# A helical minibinder on the surface of a Nudix hydrolase domain

The starting design was an 84-residue helical minibinder set against a Nudix hydrolase domain-containing protein from Actinomycetes. All structures and binding outcomes described here were predicted by computer, not measured.

Target sequence: MRGDGNGFVSGSDGVRRWGKFGSAGLFLVSRAGTVLMQHRAAWTNAGGTWALPGGARDSHETAREAALREAQEETGIDVDQVRIVSEVVTTRVDGWTYTTVIGHCDDELEVTPNAESEELAWVNVNNLKKLPLLSPFANSLPILIQRGMHEG

Starting binder sequence: SEHERRLRYYERIAGDPALRESFLAIVREDARRDPRFARSLEAVRARARRRGFTDDDFFEYLFFGYVGSSPRLERVVERLVEAA

Co-folded model of the target and the binder:
């Protein structure tokens, strides 16, 4: 059912994570080696950090479907220009999962300014660690870079 | 823990219509004073409606995001619960 993934799940570590069926996000890499990043609004969950576009998966969605839907909703990109390369479960806690869906595009896709986030930006992968990154994303970067960069 | 305390406050406030309204009044006043927060809140609320959030779903999302964003809000919420 649409929207049935909305909600927090409490982990045994005391941390609340958004997504009753887990969450998914899009690691979208342009040919120039830039990654589409979102600066989350301070008042939201994990606010003030930079992270991937993403959110809760609904029960009827695959991780791929949820990642693309959330990216379109949050950034306005044309998801038809995204080529999915692979997906990786980058966080797993007590059955809750975050799946990072890795995608490629050629040129940096046009983003639509919106009020949900403080900023949307294409960030060179070599500069990502200079941003205040959401910690689980930062911890995932080595595998995402290994699997997600364009060849050549 | 801080997480457990915030959850207890949420349960008290969400379950009491008067406390729920008092919390929402604080949010509305903050939005009146901060146009960037107001626009962000409206955009997120509009998308939540399109995603099928119930009013309770959105209240939960708003509470945990917004209260967690500021030590001031943590103290305000504590006072609301203690005064009840």
């Amino acid at each position: 059912m649409r929207g049935d993934g909305n909600g927090f799940v409490s982990g045994s570590d005391g941390v609340r994570r958004w997504g009753k069926f887990g969450s998914a996000g899009l690691f979208l890499v342009s040919r120039a080696g830039t990654v589409l990043m979102q600066h989350r609004a301070a008042w939201t969950n994990a606010g003030g950090t930079w992270a991937l576009p993403g959110g809760a998966r609904d029960s009827h969605e695959t991780a791929r479907e949820a990642a693309l839907r959330e990216a379109q909703e949050e950034t306005g990109i044309d998801v038809d220009q995204v080529r999915i390369v692979s997906e990786v479960v980058t966080t797993r806690v007590d059955g809750w999962t975050y799946t990072t869906v890795i995608g490629h595009c050629d040129d940096e896709l046009e983003v639509t300014p919106n009020a949900e986030s403080e900023e949307l930006a294409w960030v060179n992968v070599n500069n990502l660690k200079k941003l205040p990154l959401l910690s689980p994303f930062a911890n995932s970067l080595p595998i995402l870079i290994q699997r997600g960069m364009h060849e050549g | 823990s801080e997480h457990e305390r915030r959850l207890r406050y949420y349960e008290r406030i969400a379950g009491d219509p008067a406390l729920r309204e008092s919390f929402l009044a604080i949010v509305r006043e903050d939005a009146r004073r901060d146009p960037r927060f107001a626009r962000s809140l409206e955009a997120v609320r509009a998308r939540a409606r399109r995603r099928g959030f119930t009013d309770d779903d959105f209240f939960e999302y708003l509470f945990f995001g917004y209260v967690g964003s500021s030590p001031r809000l943590e103290r305000v919420v504590e006072r609301l619960v203690e005064a009840a």

The binder lay on the target mainly through helices 3 and 4. From helix 3, Arg47 and Arg51 reached an acidic patch formed by the target's Asp58, Glu70, Glu73, Glu74 and Glu116. The following loop and helix 4 covered the target's Asn6, Phe8, Arg16 and Trp18, and both helices gathered around its Trp43.

## The Trp43 loop and helix 4

The first candidate combined H3G, Y66L and S69G. The binder's His3 had touched target Gly14 and Val15, while Tyr66 and Ser69 had rested against target Trp43. The predicted consequence was a large improvement in binding, and all three mutations were carried forward. The new residues made little contact themselves, but the binder shifted: its Arg39 replaced Arg36 as the partner of target Glu118, and its Arg47 gained a hydrogen bond to the backbone of target Gly54. Smaller side chains may have allowed a better seating.

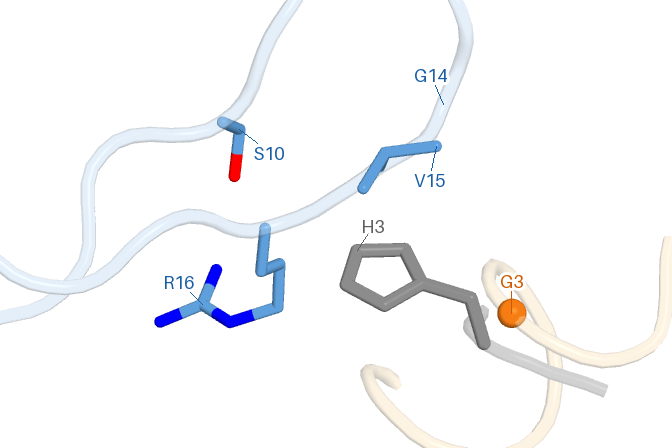
The H3G site, with the old side chain in gray, the new residue in orange and target Ser10, Gly14, Val15 and Arg16 in blue. Each close-up shows one of several predicted models, with close polar atoms joined by dashes; only those that persist from model to model count as bonds in the text.

D57E lengthened a binder aspartate that had lain against target Asn6. It could be called a winner for predicted binding, and it was kept. Glu57 preserved the contact and added a hydrogen bond, probably because the extra methylene brought its carboxylate within reach of the asparagine's amide.

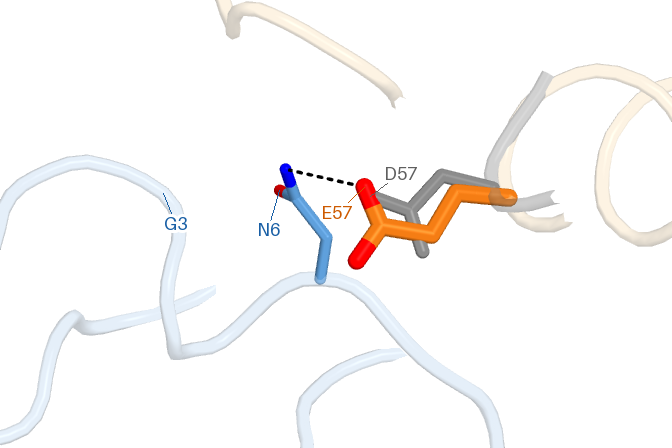
D57E beside target Gly3 and Asn6.

D56E made the same exchange one position earlier, where the aspartate had no lasting contact with the target. Per the model, it probably impaired recognition greatly, and it was dropped. Glu56 found no partner either, while the binder's Arg47 lost its bond to target Gly54 and other contacts rearranged. Nothing at the mutated site explained so large an effect.

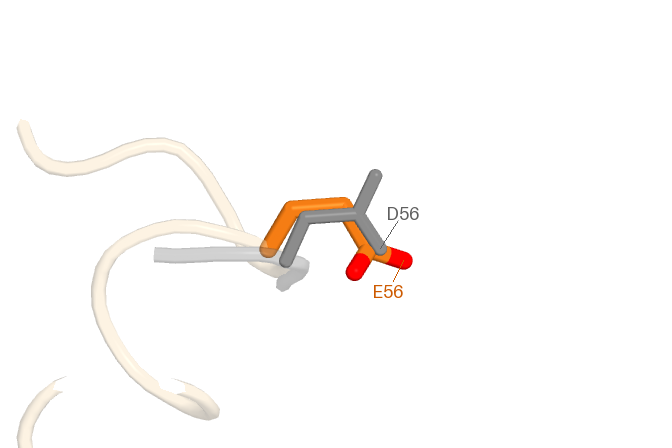
D56E, with no target residue near enough to be drawn.

R12Q, L62A and V76E changed three binder residues that had no steady hold on the target. Together they appeared to have essentially no effect on predicted binding, and the best design so far stood. The replacements also stayed clear of the target, which may account for the tolerance.

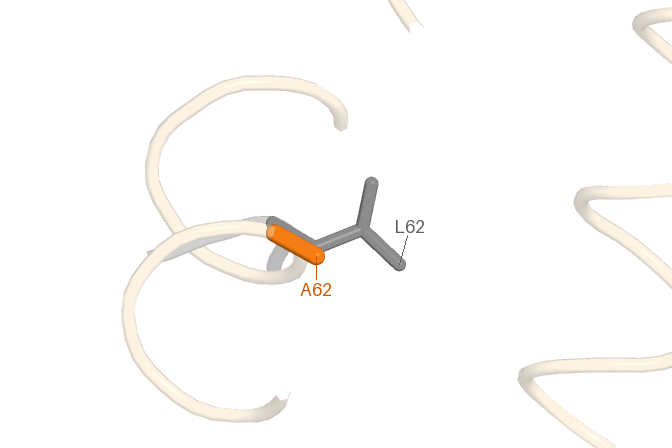
L62A, with no target residue within drawing distance.

## The acidic patch and the aromatic surface beside it

The next candidate carried R51H, F64Y and G65V. The binder's Arg51 had formed salt bridges with target Asp58 and Glu70, Phe64 had covered target Phe8 and Arg16, and Gly65 had grazed target Trp43. Compared with the best design so far, the set produced looser predicted binding and was discarded. Tyr64 added a hydrogen bond to target Arg16 and Val65 met target Thr44, but His51 offered only a hydrogen bond to Glu70 in place of the salt bridges. That loss may have outweighed the gains.

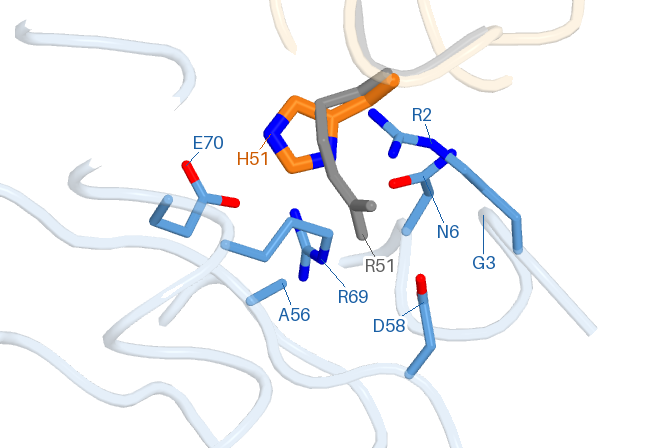
R51H among target Asn6, Ala56, Asp58, Arg69 and Glu70.

V44H, R47Q, F64Q and L66M came together. In the binder, Val44 and Leu66 had leaned on target Trp43, Phe64 on target Phe8 and Arg16, and Arg47 had paired with target Glu70, Glu74 and Glu116. The computed consequence was much worse binding, and none was kept. The model could not place this binder reliably, so its contacts were unknown. Losing both a positive charge and nonpolar packing was a plausible cause.

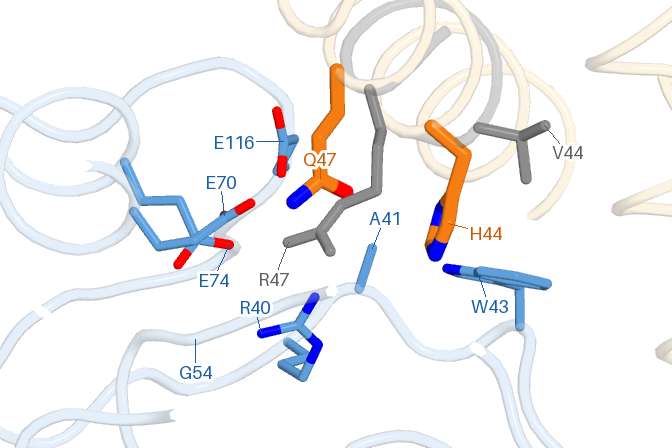
R47Q and V44H laid onto the earlier design's pose, near target Trp43, Gly54, Glu70, Glu74 and Glu116.

R39L, A43M, F53M and Y61R spanned the interface. The binder's Arg39 and Ala43 had brushed target Ala41 and its surroundings, while Phe53 and Tyr61 had both rested on target Trp18. The set ranked as a heavy loser for predicted binding and was left behind. No dependable arrangement of the complex emerged. Removing aromatic partners from the tryptophan may have contributed, though no mutation was tested alone.

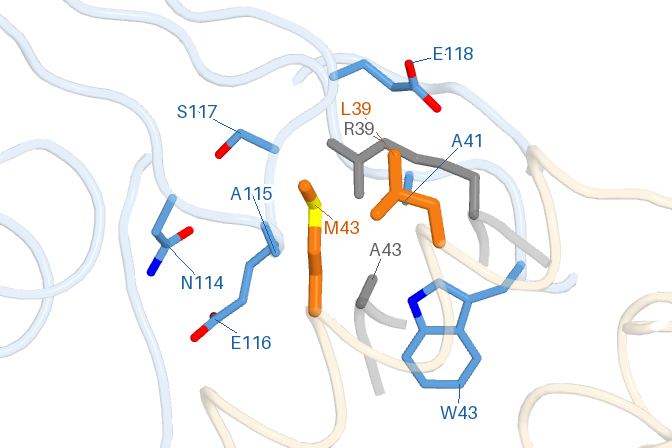
A43M and R39L laid onto the earlier design's pose, near target Ala41, Trp43, Ala115 and Glu118.

Another candidate joined S40M, F53Q, E57N and E60I. The binder's Ser40 had bonded to the backbone of target Ala42, Phe53 and Glu57 had held target Asn6, and Glu60 had paired with target Arg16. According to the model, recognition probably suffered severely, and the set was rejected. The binder moved, bringing Gln53 against the target's N-terminus and Ile60 onto target Asn6 and Trp18. Asn57 still bonded to that asparagine, but Met40 had no steady partner. The new contacts apparently could not replace the old aromatic packing and polar pairings.

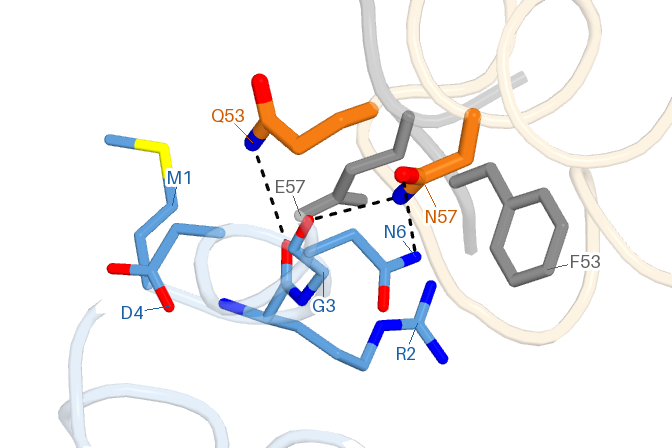
F53Q and E57N near target Met1, Arg2, Gly3 and Asn6, with the old binder laid onto the new pose.

R39V, R50H, F53S and E57H followed. The binder's Arg39 had made only glancing contacts, Arg50 had bridged target Glu70, Glu73, Glu74 and Glu116, and Phe53 and Glu57 had touched target Asn6. The mutations appeared to impair predicted binding greatly and were not retained. The binder's position became uncertain. Histidine is shorter than arginine and mostly uncharged, so a weaker hold on the acidic patch was one possible cause.

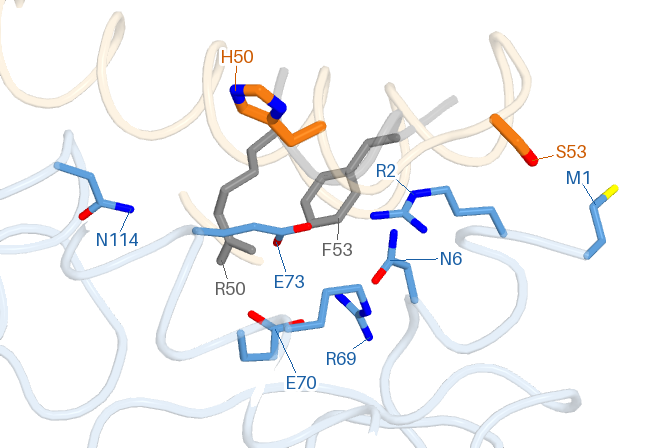
R50H and F53S near target Arg2, Asn6, Glu70 and Glu73.

R51N changed only the binder arginine that had paired with target Asp58 and Glu70 and hydrogen-bonded to target Asn6 and Ala56. Against the best design so far, it produced far looser predicted binding, and the arginine stayed. Asn51 retained just the bond from its own backbone to target Asn6. The position therefore seemed to need a long, positive side chain, even with the target's Arg2 and Arg69 nearby.

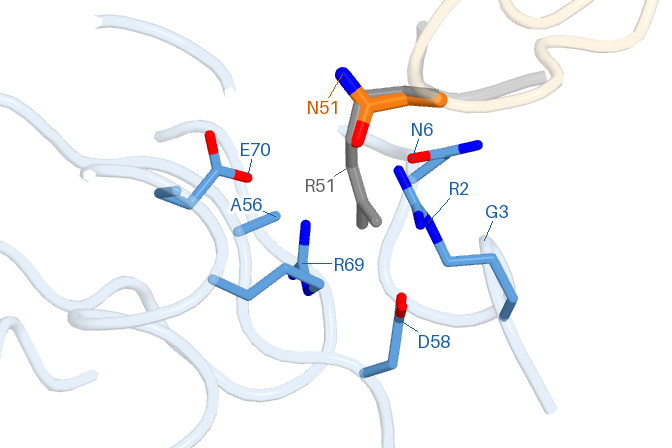
R51N among target Asn6, Ala56, Asp58 and Glu70.

## Around the target's Ala41, Ala42 and Trp43

R36E, A43H, F53L and G69D were tried together. The binder's Arg36 had lacked a steady partner, Ala43 and Gly69 had skimmed target Trp43, and Phe53 had lain on target Asn6 and Trp18. The modelled result was worse binding, and the set was dropped. Yet His43 gained hydrogen bonds to target Ala115 and Glu118, Leu53 kept the old partners, and Asp69 met target Trp43, while Glu36 remained free. These contacts did not explain the decline, although added negative charge near an acidic surface might.

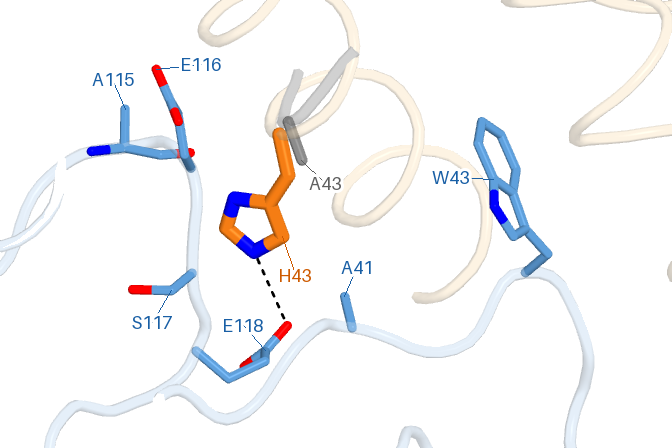
A43H beside target Ala41, Ala115, Glu116 and Glu118.

G65D replaced a binder glycine that had lightly touched target Trp43. It could be called neutral for predicted binding and was not adopted. Asp65 made no lasting contact, and the tryptophan traded the binder's Val44 and Tyr61 for its Phe37, suggesting that packing there was adaptable.

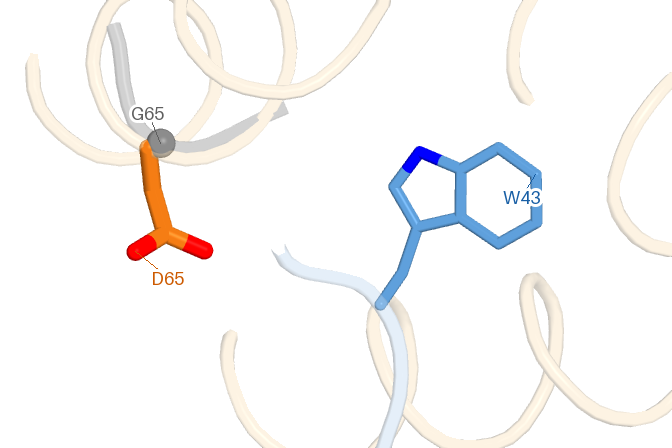
G65D near target Trp43.

E11D, R12Q, L62A and G65I altered that same glycine and three binder residues without steady target contacts. Per the model, they probably enhanced recognition, and all four were carried forward. Ile65 only grazed target Ala42, but the binder's Arg36 now engaged target Ala41, Trp43 and Glu118, so the benefit may have been indirect. R12Q and L62A had belonged to a neutral candidate earlier, which pointed tentatively toward E11D or G65I without isolating either.

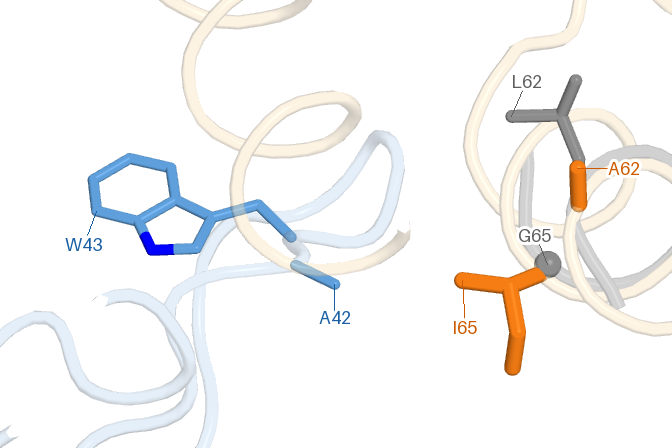
G65I and L62A with target Ala42 and Trp43.

## The contact face of helix 3

The next candidate held G3A, A46E, R50K and Y61F. The binder's Gly3 had brushed target Gly14, Ala46 had touched target Ala115, Arg50 had bridged the acidic patch, and Tyr61 had covered target Phe8 and Trp18. The set appeared to weaken predicted binding sharply and was discarded. Most local contacts survived, including the salt bridges at Lys50, but Glu46 now lay against target Glu116 and the binder's Arg36 lost target Glu118. Repulsion between glutamates may have unsettled the helix.

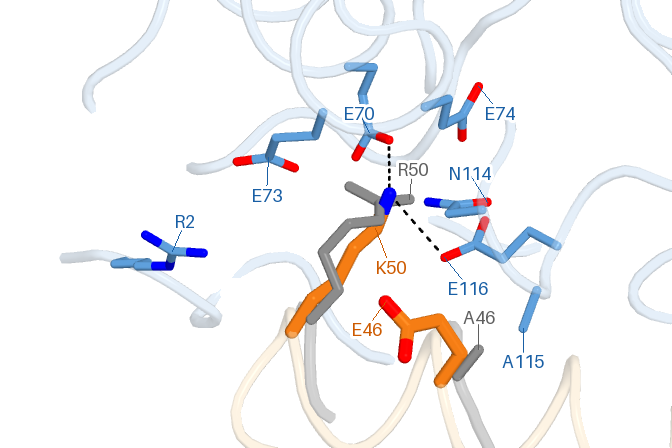
R50K and A46E near target Glu70, Glu73, Glu74, Ala115 and Glu116.

A18R, S22R, S40G and R47L involved two binder positions without target contacts, along with Ser40, bonded to the backbone of target Trp43, and Arg47, paired with target Glu74 and Glu116. Relative to the best design so far, they produced looser computed binding and were not kept. Leu47 still touched Glu116 but could form no salt bridge, and Gly40 scarcely reached the tryptophan. The new arginines found no partners, suggesting that positive charge had to be well placed to help.

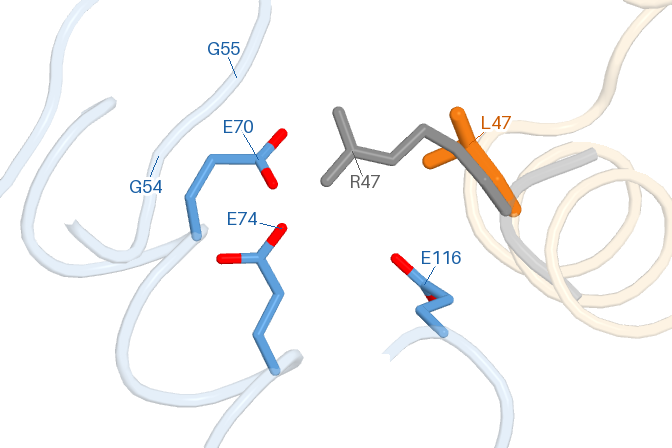
R47L near target Gly54, Glu70, Glu74 and Glu116.

R39F, A43K, R51M and E57R redistributed the binder's charges. Arg39 had paired with target Glu118, Ala43 had touched target Ala41 and Ala42, Arg51 had bridged target Asp58 and Glu70, and Glu57 had bonded to target Asn6. The predicted consequence was far worse binding, and the candidate was rejected. The model found no trustworthy placement for it. The loss of Arg51 was a likely contributor, given the result for R51N.

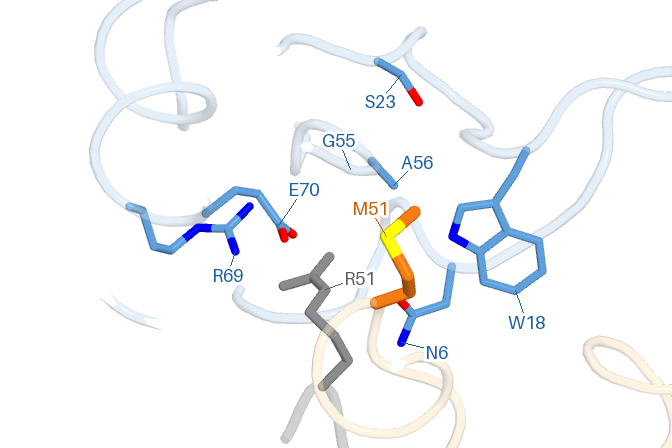
R51M laid onto the earlier design's pose, near target Asn6, Trp18, Ala56 and Glu70.

R39F, R47F and R51L put nonpolar side chains in place of binder arginines that had each paired with target carboxylates. The combination could be called a heavy loser for predicted binding, and it was set aside. Its position on the target was unresolved, presumably because hydrophobic bulk could not stand in for complementary charge.

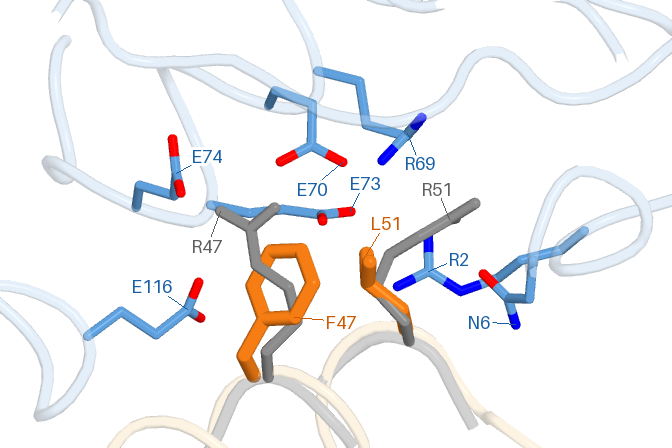
R51L and R47F laid onto the earlier design's pose, near target Glu70, Glu73, Glu74 and Glu116.

S40T added a methyl group to the binder serine that had touched target Ala42 and bonded to the backbone of target Trp43. By the model's account it probably impaired recognition, and serine was retained. Thr40 rested against the tryptophan without the hydrogen bond, and the binder's Arg36 lost its links to target Ala41 and Glu118. The branched side chain may have fitted poorly against this loop.

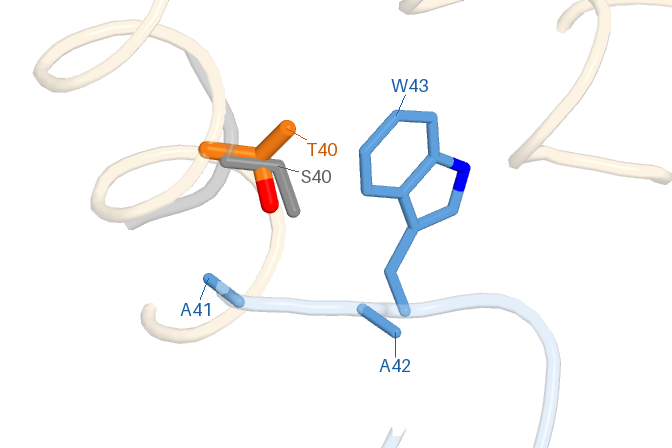
S40T beside target Ala41, Ala42 and Trp43.

## The interface as a whole

The best design overall carried H3G, E11D, R12Q, D57E, L62A, G65I, Y66L and S69G. It was predicted to bind far better than the starting design, and its interface was modelled with confidence.

Final binder sequence: SEGERRLRYYDQIAGDPALRESFLAIVREDARRDPRFARSLEAVRARARRRGFTDDEFFEYAFFILVGGSPRLERVVERLVEAA

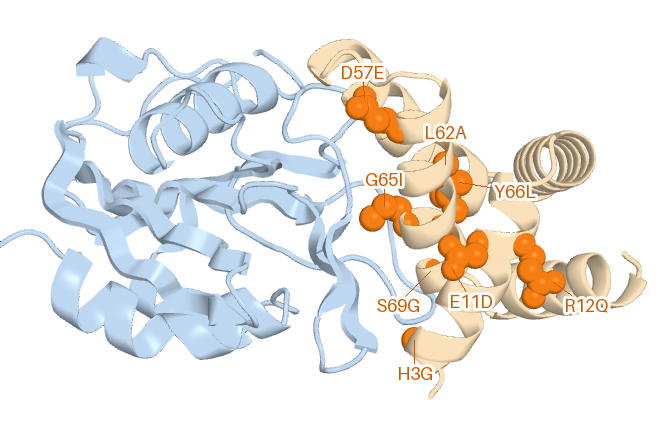
The final complex, with the target in pale blue, the binder in pale orange and side chains that differ from the start as orange spheres.

The predictions favored long, positive side chains along binder helix 3: Arg47, Arg50 and Arg51 for the acidic patch, and Arg36 and Arg39 for target Glu118. The evidence was most direct for Arg51, the only one mutated alone. They also favored hydrogen-bonding side chains of suitable size, with a small serine at binder position 40 for the backbone of the target's Trp43 loop and a glutamate at 57 for target Asn6. Aromatic residues at binder positions 53, 61 and 64 covered the surface around target Phe8 and Trp18, and Glu60 paired with target Arg16, though these were only ever changed in groups. Direct contact from the original side chains at 3, 66 and 69 was dispensable.

The predictions argued against neutral replacements for the arginines facing the acidic patch, against threonine at binder position 40 and, for unclear reasons, against glutamate at 56. Less certainly, they disfavored stripping away the aromatic rings or adding acidic residues to the contact face of helix 3.